Client: The target is bacterial thioredoxin: MIDVKDMDEYLGLIKSSKAVCALFTAQWCPDCQALKPIMPDLEEEYKEVCDFISLDRDAFIDLCQEKDIYGIPSFIVFQDGLELGRFVSKDAKTKAEIDAFLKKTLKI

The starting minibinder is: GGVEGMSERELREEARRLRREIDALLAFAEEAFREYLEERRRAESPEEVDERYYREMREDSERQDELLRQYFEVKRELKRRRAARQ

In silico complex, binder last:
């Protein structure tokens, strides 16, 4: 998973013709840390249809403000620079919920 | 909300104030996380350190969420007024 370091990299990555799922996180966030063990499984399961990137919400506060993302961990799927769907809230998220979100958003 | 009743000058001042508070809380949270990692590394029972840290951070998380909510609300209203002038 690519840890995005700045806006230019973010903008370049979301323009991909292959779908890109952006995970918004923070190191201090316990619900975000709970995702760490399951993310490799998700990346492997969806590798043929979706790439995964991570953004530090605290380093991207203005982007998060523009996209109305104040809760973490949160997921947004992009393709060709367009937002296909989002799973945004401050609640903890389970693997089953993330699977359901991805299948619905990617139409699989 | 009160943002509809604020002047544009008041909104900009409030945005700056809120951003300063958010930045200060983030600096505190970053230091707290660094200290937690050191404690966890030395701990006989890392699970107990994890439990205490995340219990404590839940309280701070509520304050941070509220500051961000207010900041986003102010910034959204400023953007709405700018769009209305175009």
């Amino acid at each position: 998973m690519i840890d995005v370091k700045d806006m230019d990299e973010y903008l370049g990555l979301i323009k991909s013709s292959k779908a890109v799922c952006a995970l918004f996180t923070a190191q201090w966030c316990p619900d975000c840390q709970a995702l760490k063990p399951i993310m490799p499984d998700l990346e492997e399961e969806y590798k043929e249809v979706c790439d995964f990137i991570s953004l530090d919400r605290d380093a991207f506060i203005d982007l998060c403000q523009e996209k109305d993302i104040y809760g973490i961990p949160s997921f947004i799927v992009f393709q060709d620079g367009l937002e296909l769907g989002r799973f945004v809230s401050k609640d903890a998220k389970t693997k089953a919920e993330i699977d359901a979100f991805l299948k619905k958003t990617l139409k699989i | 909300g009160g943002v509809e009743g604020m002047s544009e000058r008041e909104l900009r001042e409030e945005a700056r104030r809120l951003r300063r508070e958010i930045d200060a809380l983030l600096a505190f949270a970053e230091e707290a996380f660094r200290e937690y990692l050191e404690e966890r590394r030395r701990a006989e029972s890392p699970e107990e350190v994890d439990e205490r840290y995340y219990r404590e951070m839940r309280e701070d998380s509520e304050r941070q969420d509220e500051l961000l909510r207010q900041y986003f609300e102010v910034k959204r209203e400023l953007k709405r007024r700018r769009a209305a002038r175009q």

Consultant: All structures and binding outcomes here are computed predictions rather than measurements.

Client: Would predicted binding be better or worse after F33Y+Y54A? Binder F33 touches target Q27, and Y54 touches target P30 and Q33.

Consultant: Better, by prediction, so this becomes the baseline. Y33 adds target W28, while A54 keeps only P30. Binder Y53 and M57 now reach P30, and Y53 hydrogen-bonds to the W28 backbone. Trimming position 54 may let its neighbours settle closer.

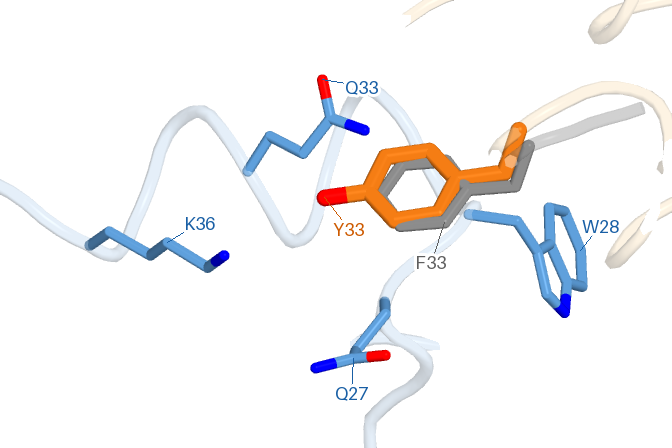
F33Y near target Q27, W28, Q33 and K36, with the old side chain gray, the new orange and target residues blue. These views use one predicted model apiece and draw its polar contacts as dashes; the description keeps to bonds found in a majority of the models.

Client: What is the expected effect of Y36T+Q64Y? Binder Y36 grazes target Q33; Q64 lies against target W28 and hydrogen-bonds to R57.

Consultant: It is expected to diminish binding, so the baseline stays. T36 has no stable contact. Y64 touches both W28 and R57 but hydrogen-bonds to target D58 instead, possibly a poor trade.

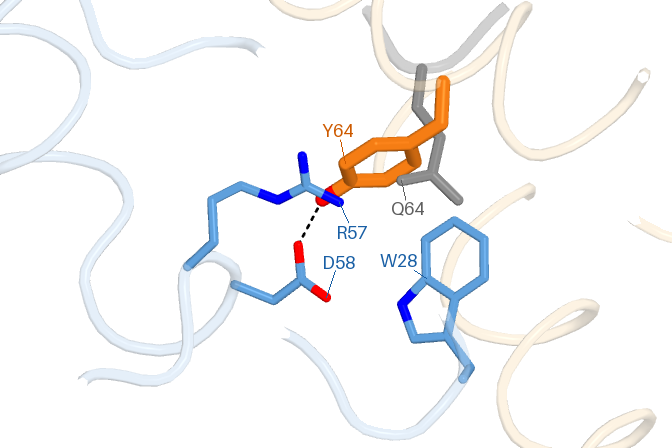
Q64Y beside target W28, R57 and D58.

Client: Is L26I+D65S harmful or helpful? Binder L26 meets target D58, and D65 brushes target R57, Y70, G71 and K90.

Consultant: Helpful, the predictions say, and both substitutions carry forward. I26 retains D58, while S65 hydrogen-bonds to the Y70 backbone. A small hydroxyl plausibly suits this loop better than a carboxylate, which is costly to strip of water.

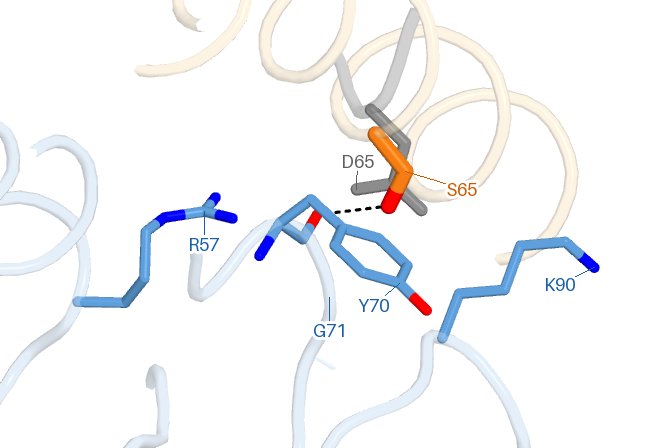
D65S among target R57, Y70, G71 and K90.

Client: Is A29Y+E30Y+F72L predicted to bind better or worse? Binder A29 touches target W28, E30 sits near the like-charged target D58, and F72 spans target C64, Q65, D68, I69 and Y70.

Consultant: Worse, as modelled. Y29 and Y30 both touch W28, and Y30 hydrogen-bonds to D58, but L72 keeps only Q65 and D68. Binder R19, S61 and L68 lose contacts too, so the tyrosines may wedge the surfaces apart.

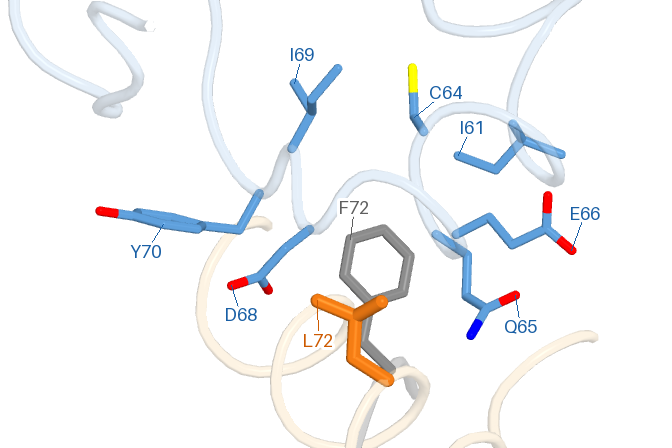
F72L facing target C64, Q65, D68, I69 and Y70.

Client: What should I expect from Y33E+Y53I? Binder Y33 contacts target Q27 and W28; Y53 bonds to the W28 backbone and rests on target P30.

Consultant: Weaker predicted binding. E33 keeps both partners, and I53 touches W28 but loses P30 and the hydrogen bond. That loss, or placing a charge against tryptophan, probably outweighs the contacts gained nearby.

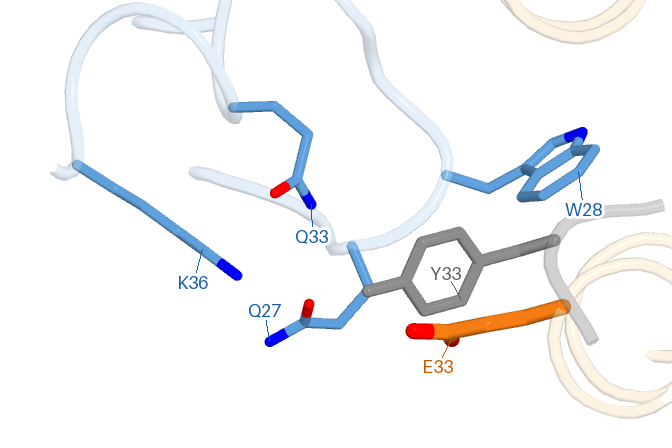
Y33E near target Q27 and W28.

Client: Does Q64N+S65Q harm or help? Binder Q64 engages target W28 and R57, and S65 bonds to the target Y70 backbone.

Consultant: It is predicted to harm. The shorter N64 hardly reaches R57, and binder Q65 leans on target K90. Both hydrogen bonds vanish, as does the salt bridge from binder R58 to target D31. Side-chain length seems to matter here.

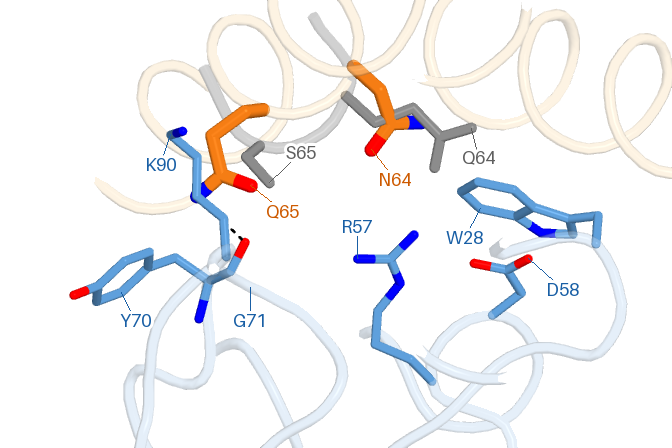
Q64N+S65Q with target W28, R57, Y70 and K90.

Client: Better or worse with E30S+Y53F+R69A? Binder E30 neighbours target D58, Y53 holds target W28 and P30, and R69 lies against target Y70.

Consultant: Far worse, by prediction. S30 and F53 only skim W28, A69 scarcely reaches Y70, and binder M57 loses W28. Phenylalanine lacks the hydroxyl that bonded to the backbone, a likely cause, though this mutant cannot apportion blame.

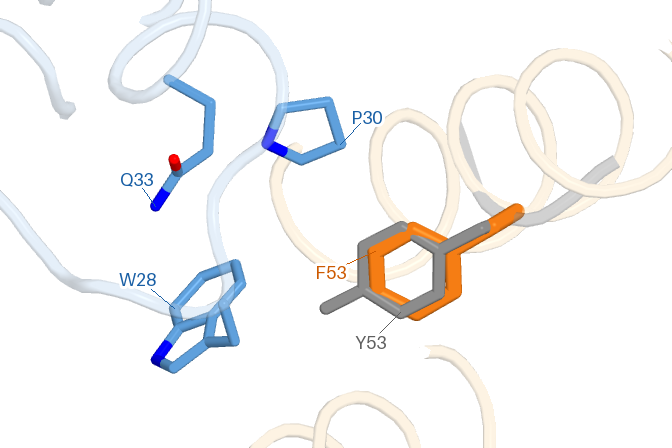
Y53F beside target W28, P30 and Q33.

Client: Briefly, what is the expected effect of E30K+L68M? Binder E30 is still near target D58, and L68 touches target R57.

Consultant: It is expected to enhance binding, and becomes the baseline. K30 rests against D58, replacing a like charge with an opposite one. Flexible M68 keeps R57 and adds target I61 and Y70. Either change could explain the gain.

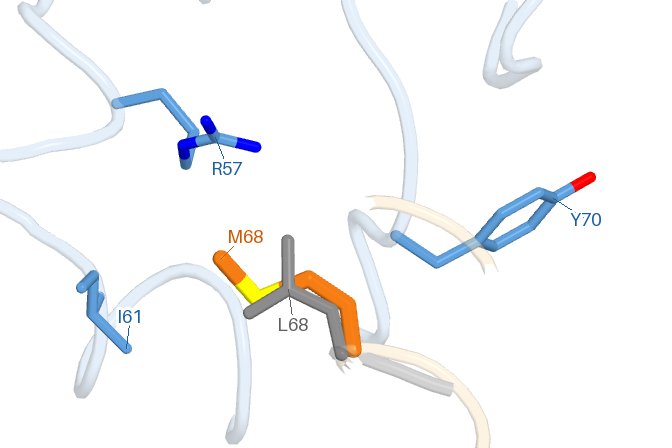
L68M among target R57, I61 and Y70.

Client: Is I26L+A54G harmful or helpful? Binder I26 contacts target D58, and A54 contacts target P30.

Consultant: Harmful, going by the prediction. L26 still meets D58, but G54 nearly loses P30. Glycine removes a packing methyl group and tends to loosen helices, which may be the cost.

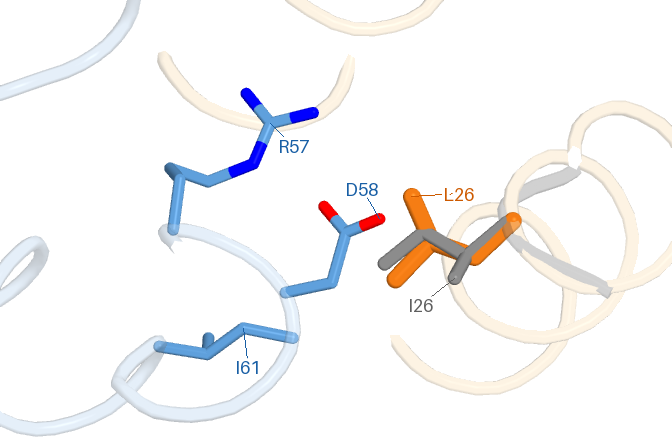
I26L near target R57, D58 and I61.

Client: Is I26K+Y53K+F72N expected to bind better or worse? The old residues touch, respectively, target D58, the W28 and P30 pair, and the patch from C64 to Y70.

Consultant: Far worse, as computed. The binder cannot be placed reliably, so its new contacts are unknown. Replacing three largely hydrophobic side chains with charged or polar ones presumably removes too much packing.

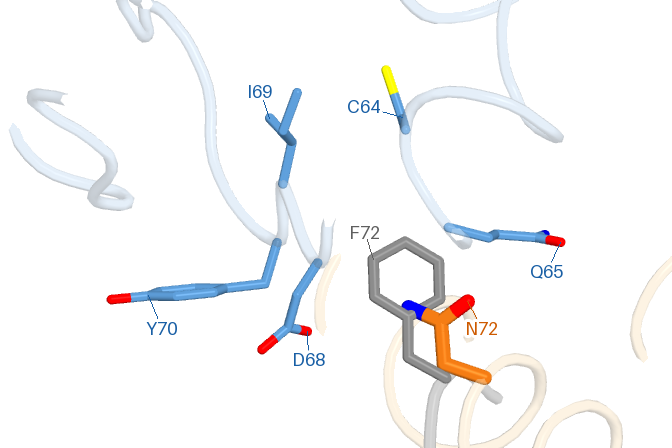
F72N with target C64, Q65, D68, I69 and Y70.

Client: What effect is expected from Y36D+F72Y? Binder Y36 has no lasting contact, while F72 covers that same patch.

Consultant: Reduced binding is expected. D36 stays unengaged; Y72 keeps every partner and adds a hydrogen bond to the target I69 backbone. Binder M57 loses target W28, but otherwise the contacts don't explain the decline.

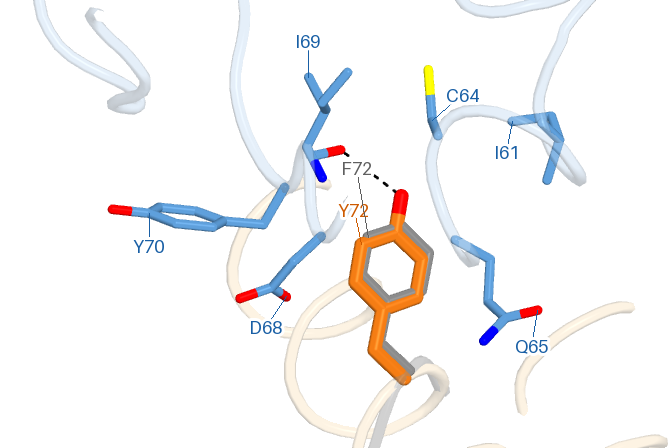
F72Y against target C64, Q65, D68, I69 and Y70.

Client: Is R58N+S65V harmful or helpful? Binder R58 forms a salt bridge with target D31, and S65 bonds to the target Y70 backbone.

Consultant: Neither, the predictions suggest, so the baseline stands. N58 loses the bridge, and V65 exchanges the hydrogen bond for packing against target Y70 and K90. That packing may offset the losses.

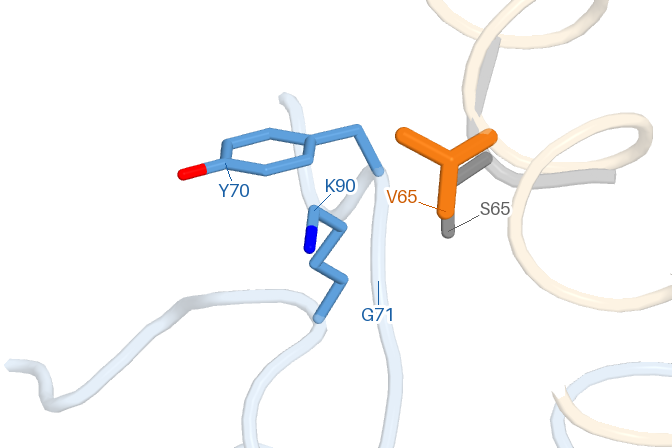
S65V beside target Y70, G71 and K90.

Client: Better or worse after R41A+E62D+M68F? Binder R41 has no stable partner, E62 grazes target K90, and M68 touches target R57, I61 and Y70.

Consultant: Neither; predicted binding is similar, and the baseline stays. A41 remains unengaged, binder D62 forms a salt bridge with K90, and F68 loses I61. The gain and loss may cancel.

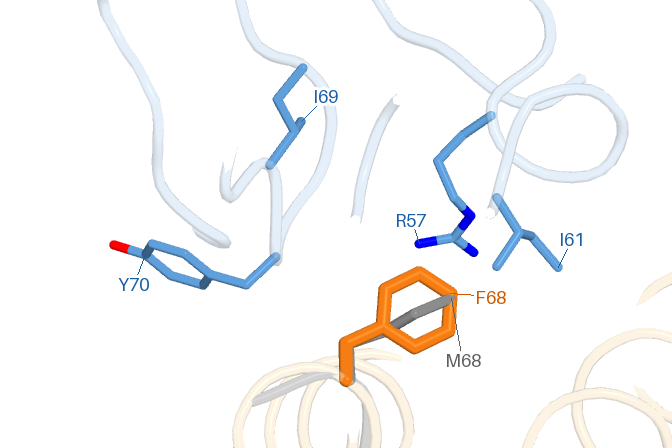
M68F among target R57, I61, I69 and Y70.

Client: What is D60Y+R69A expected to do to binding? Binder D60 brushes target W28, and R69 rests on target Y70.

Consultant: It is expected to weaken it. Y60 still only brushes W28, and A69 almost loses Y70. Both mutants containing R69A fare worse, suggesting that arginine's long chain usefully covers that tyrosine.

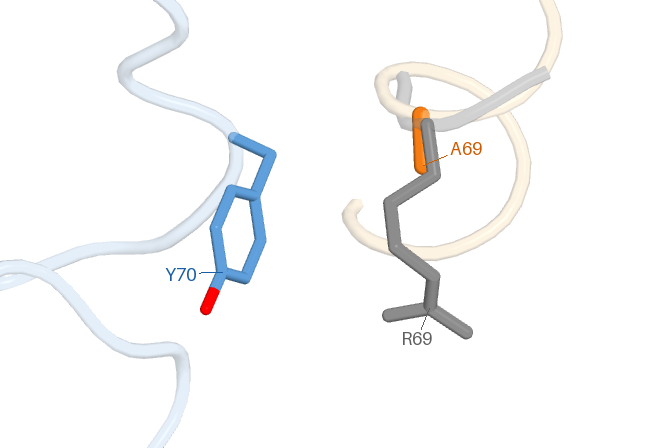
R69A beside target Y70.

Client: Does R69K+F72W harm or help? Binder R69 and F72 share target Y70, with F72 also on C64, Q65, D68 and I69.

Consultant: It harms modelled binding. K69 retains Y70, but W72 keeps only D68, and other contacts rearrange. Tryptophan is probably too bulky for this site.

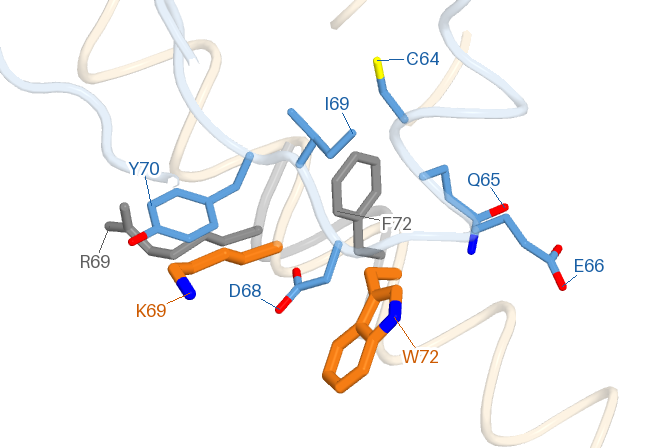
R69K+F72W facing target C64, Q65, D68, I69 and Y70.

Client: Is E62D+M68I predicted to bind better or worse? Binder E62 skims target K90, and M68 reaches target R57, I61 and Y70.

Consultant: Worse, by prediction. The K90 salt bridge forms again, but I68 loses R57 and binder R19 loses I61. Since E62D also appears in a neutral mutant, suspicion falls on the shorter, branched isoleucine.

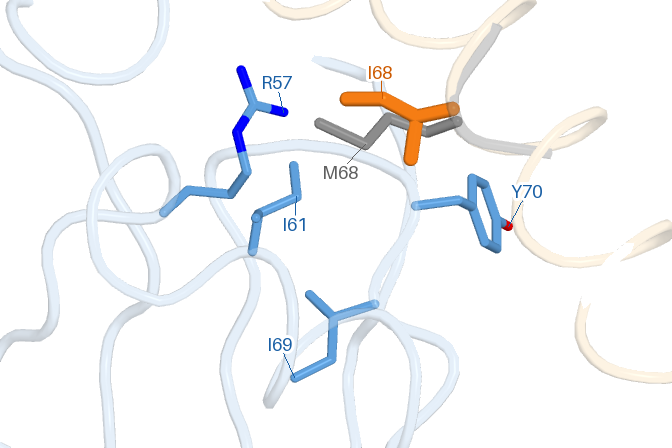
M68I near target R57, I61, I69 and Y70.

Client: What is the expected effect of K75R+R76H? Binder K75 touches target Q65, and R76 forms a salt bridge with target D68.

Consultant: Essentially none is expected, and the baseline holds. R75 keeps Q65, while H76 hardly reaches D68, so that bridge seems to contribute little.

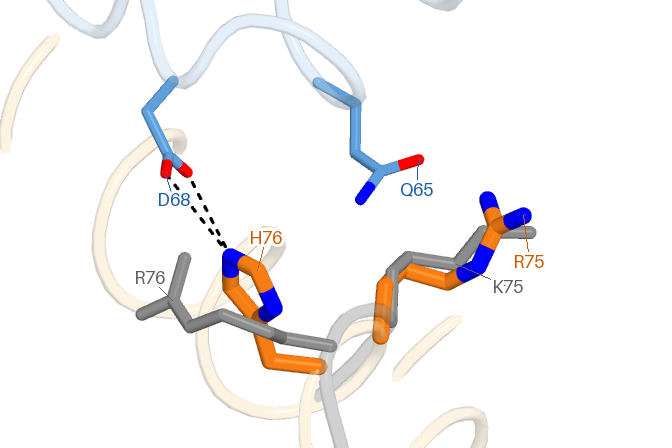
K75R+R76H beside target Q65 and D68.

Client: Is R52S+M57L+F72I harmful or helpful? Binder R52 lacks a steady partner, M57 touches target W28 and P30, and F72 covers the target patch from C64 to Y70.

Consultant: Helpful, by prediction, making this the baseline. S52 stays unengaged, L57 keeps P30, and I72 keeps Q65, D68 and Y70. Binder M68 leaves target R57 for C64 and Q65, and binder Y71 gains Q65. This repacking may compensate for the missing ring, though no substitution is isolated.

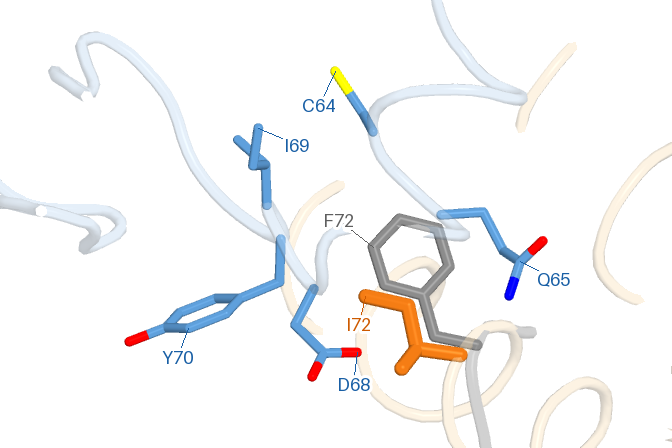
F72I against target C64, Q65, D68, I69 and Y70.

Client: Better or worse with M68F+I72F+R76K? Binder M68 touches target I61, C64, Q65 and Y70; I72 touches Q65, D68 and Y70; R76 pairs with D68.

Consultant: Worse, as modelled. F72 regains its broad coverage and K76 keeps the salt bridge, but F68 trades C64 and Q65 for target R57, and binder Y71 loses Q65. Methionine with isoleucine may fit better than two rings.

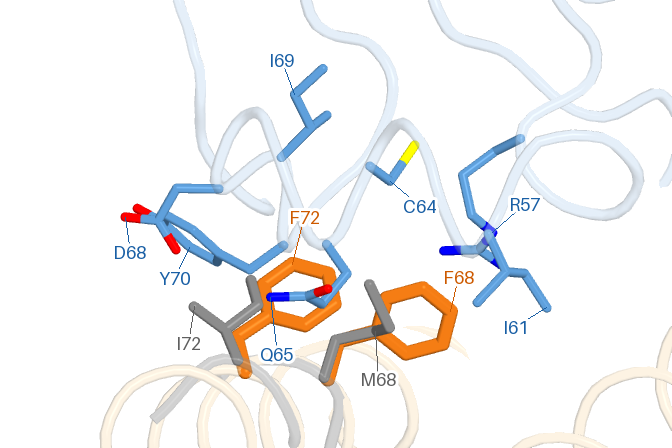
M68F+I72F with target R57, I61, C64, Q65, D68 and Y70.

Client: Which design is best overall?

Consultant: The one carrying L26I+E30K+F33Y+R52S+Y54A+M57L+D65S+L68M+F72I. It is predicted to bind far better than the start, with a confidently modelled interface: GGVEGMSERELREEARRLRREIDALIAFAKEAYREYLEERRRAESPEEVDESYARELREDSERQSELMRQYIEVKRELKRRRAARQ

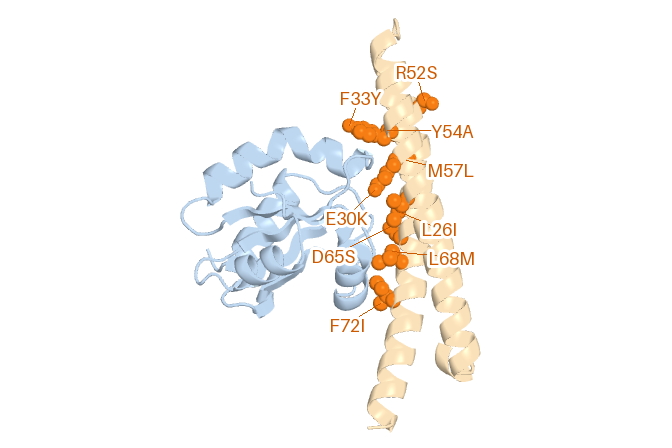
The final complex, with the target pale blue, the binder pale orange and side chains changed from the start as orange spheres.

Client: What does this target want from a binder?

Consultant: Around target W28 and P30, the predictions favor tyrosines at binder 33 and 53, the latter bonding to the backbone, with alanine at 54 and leucine at 57. Near target D58 they favor isoleucine at 26 and lysine at 30. Binder Q64 has the reach to hydrogen-bond to target R57, and position 65 suits something compact, such as serine or perhaps valine. Across target I61 to Y70, they favor flexible binder M68 beside I72, with R69 covering Y70. The salt bridges from binder 58 and 76 look dispensable.

Because substitutions come in groups, each preference is an inference. With that caution, the predictions argue against replacing binder Y53 or Q64, and against glycine at 54, isoleucine at 68, alanine at 69, and leucine, tyrosine, tryptophan or asparagine at 72.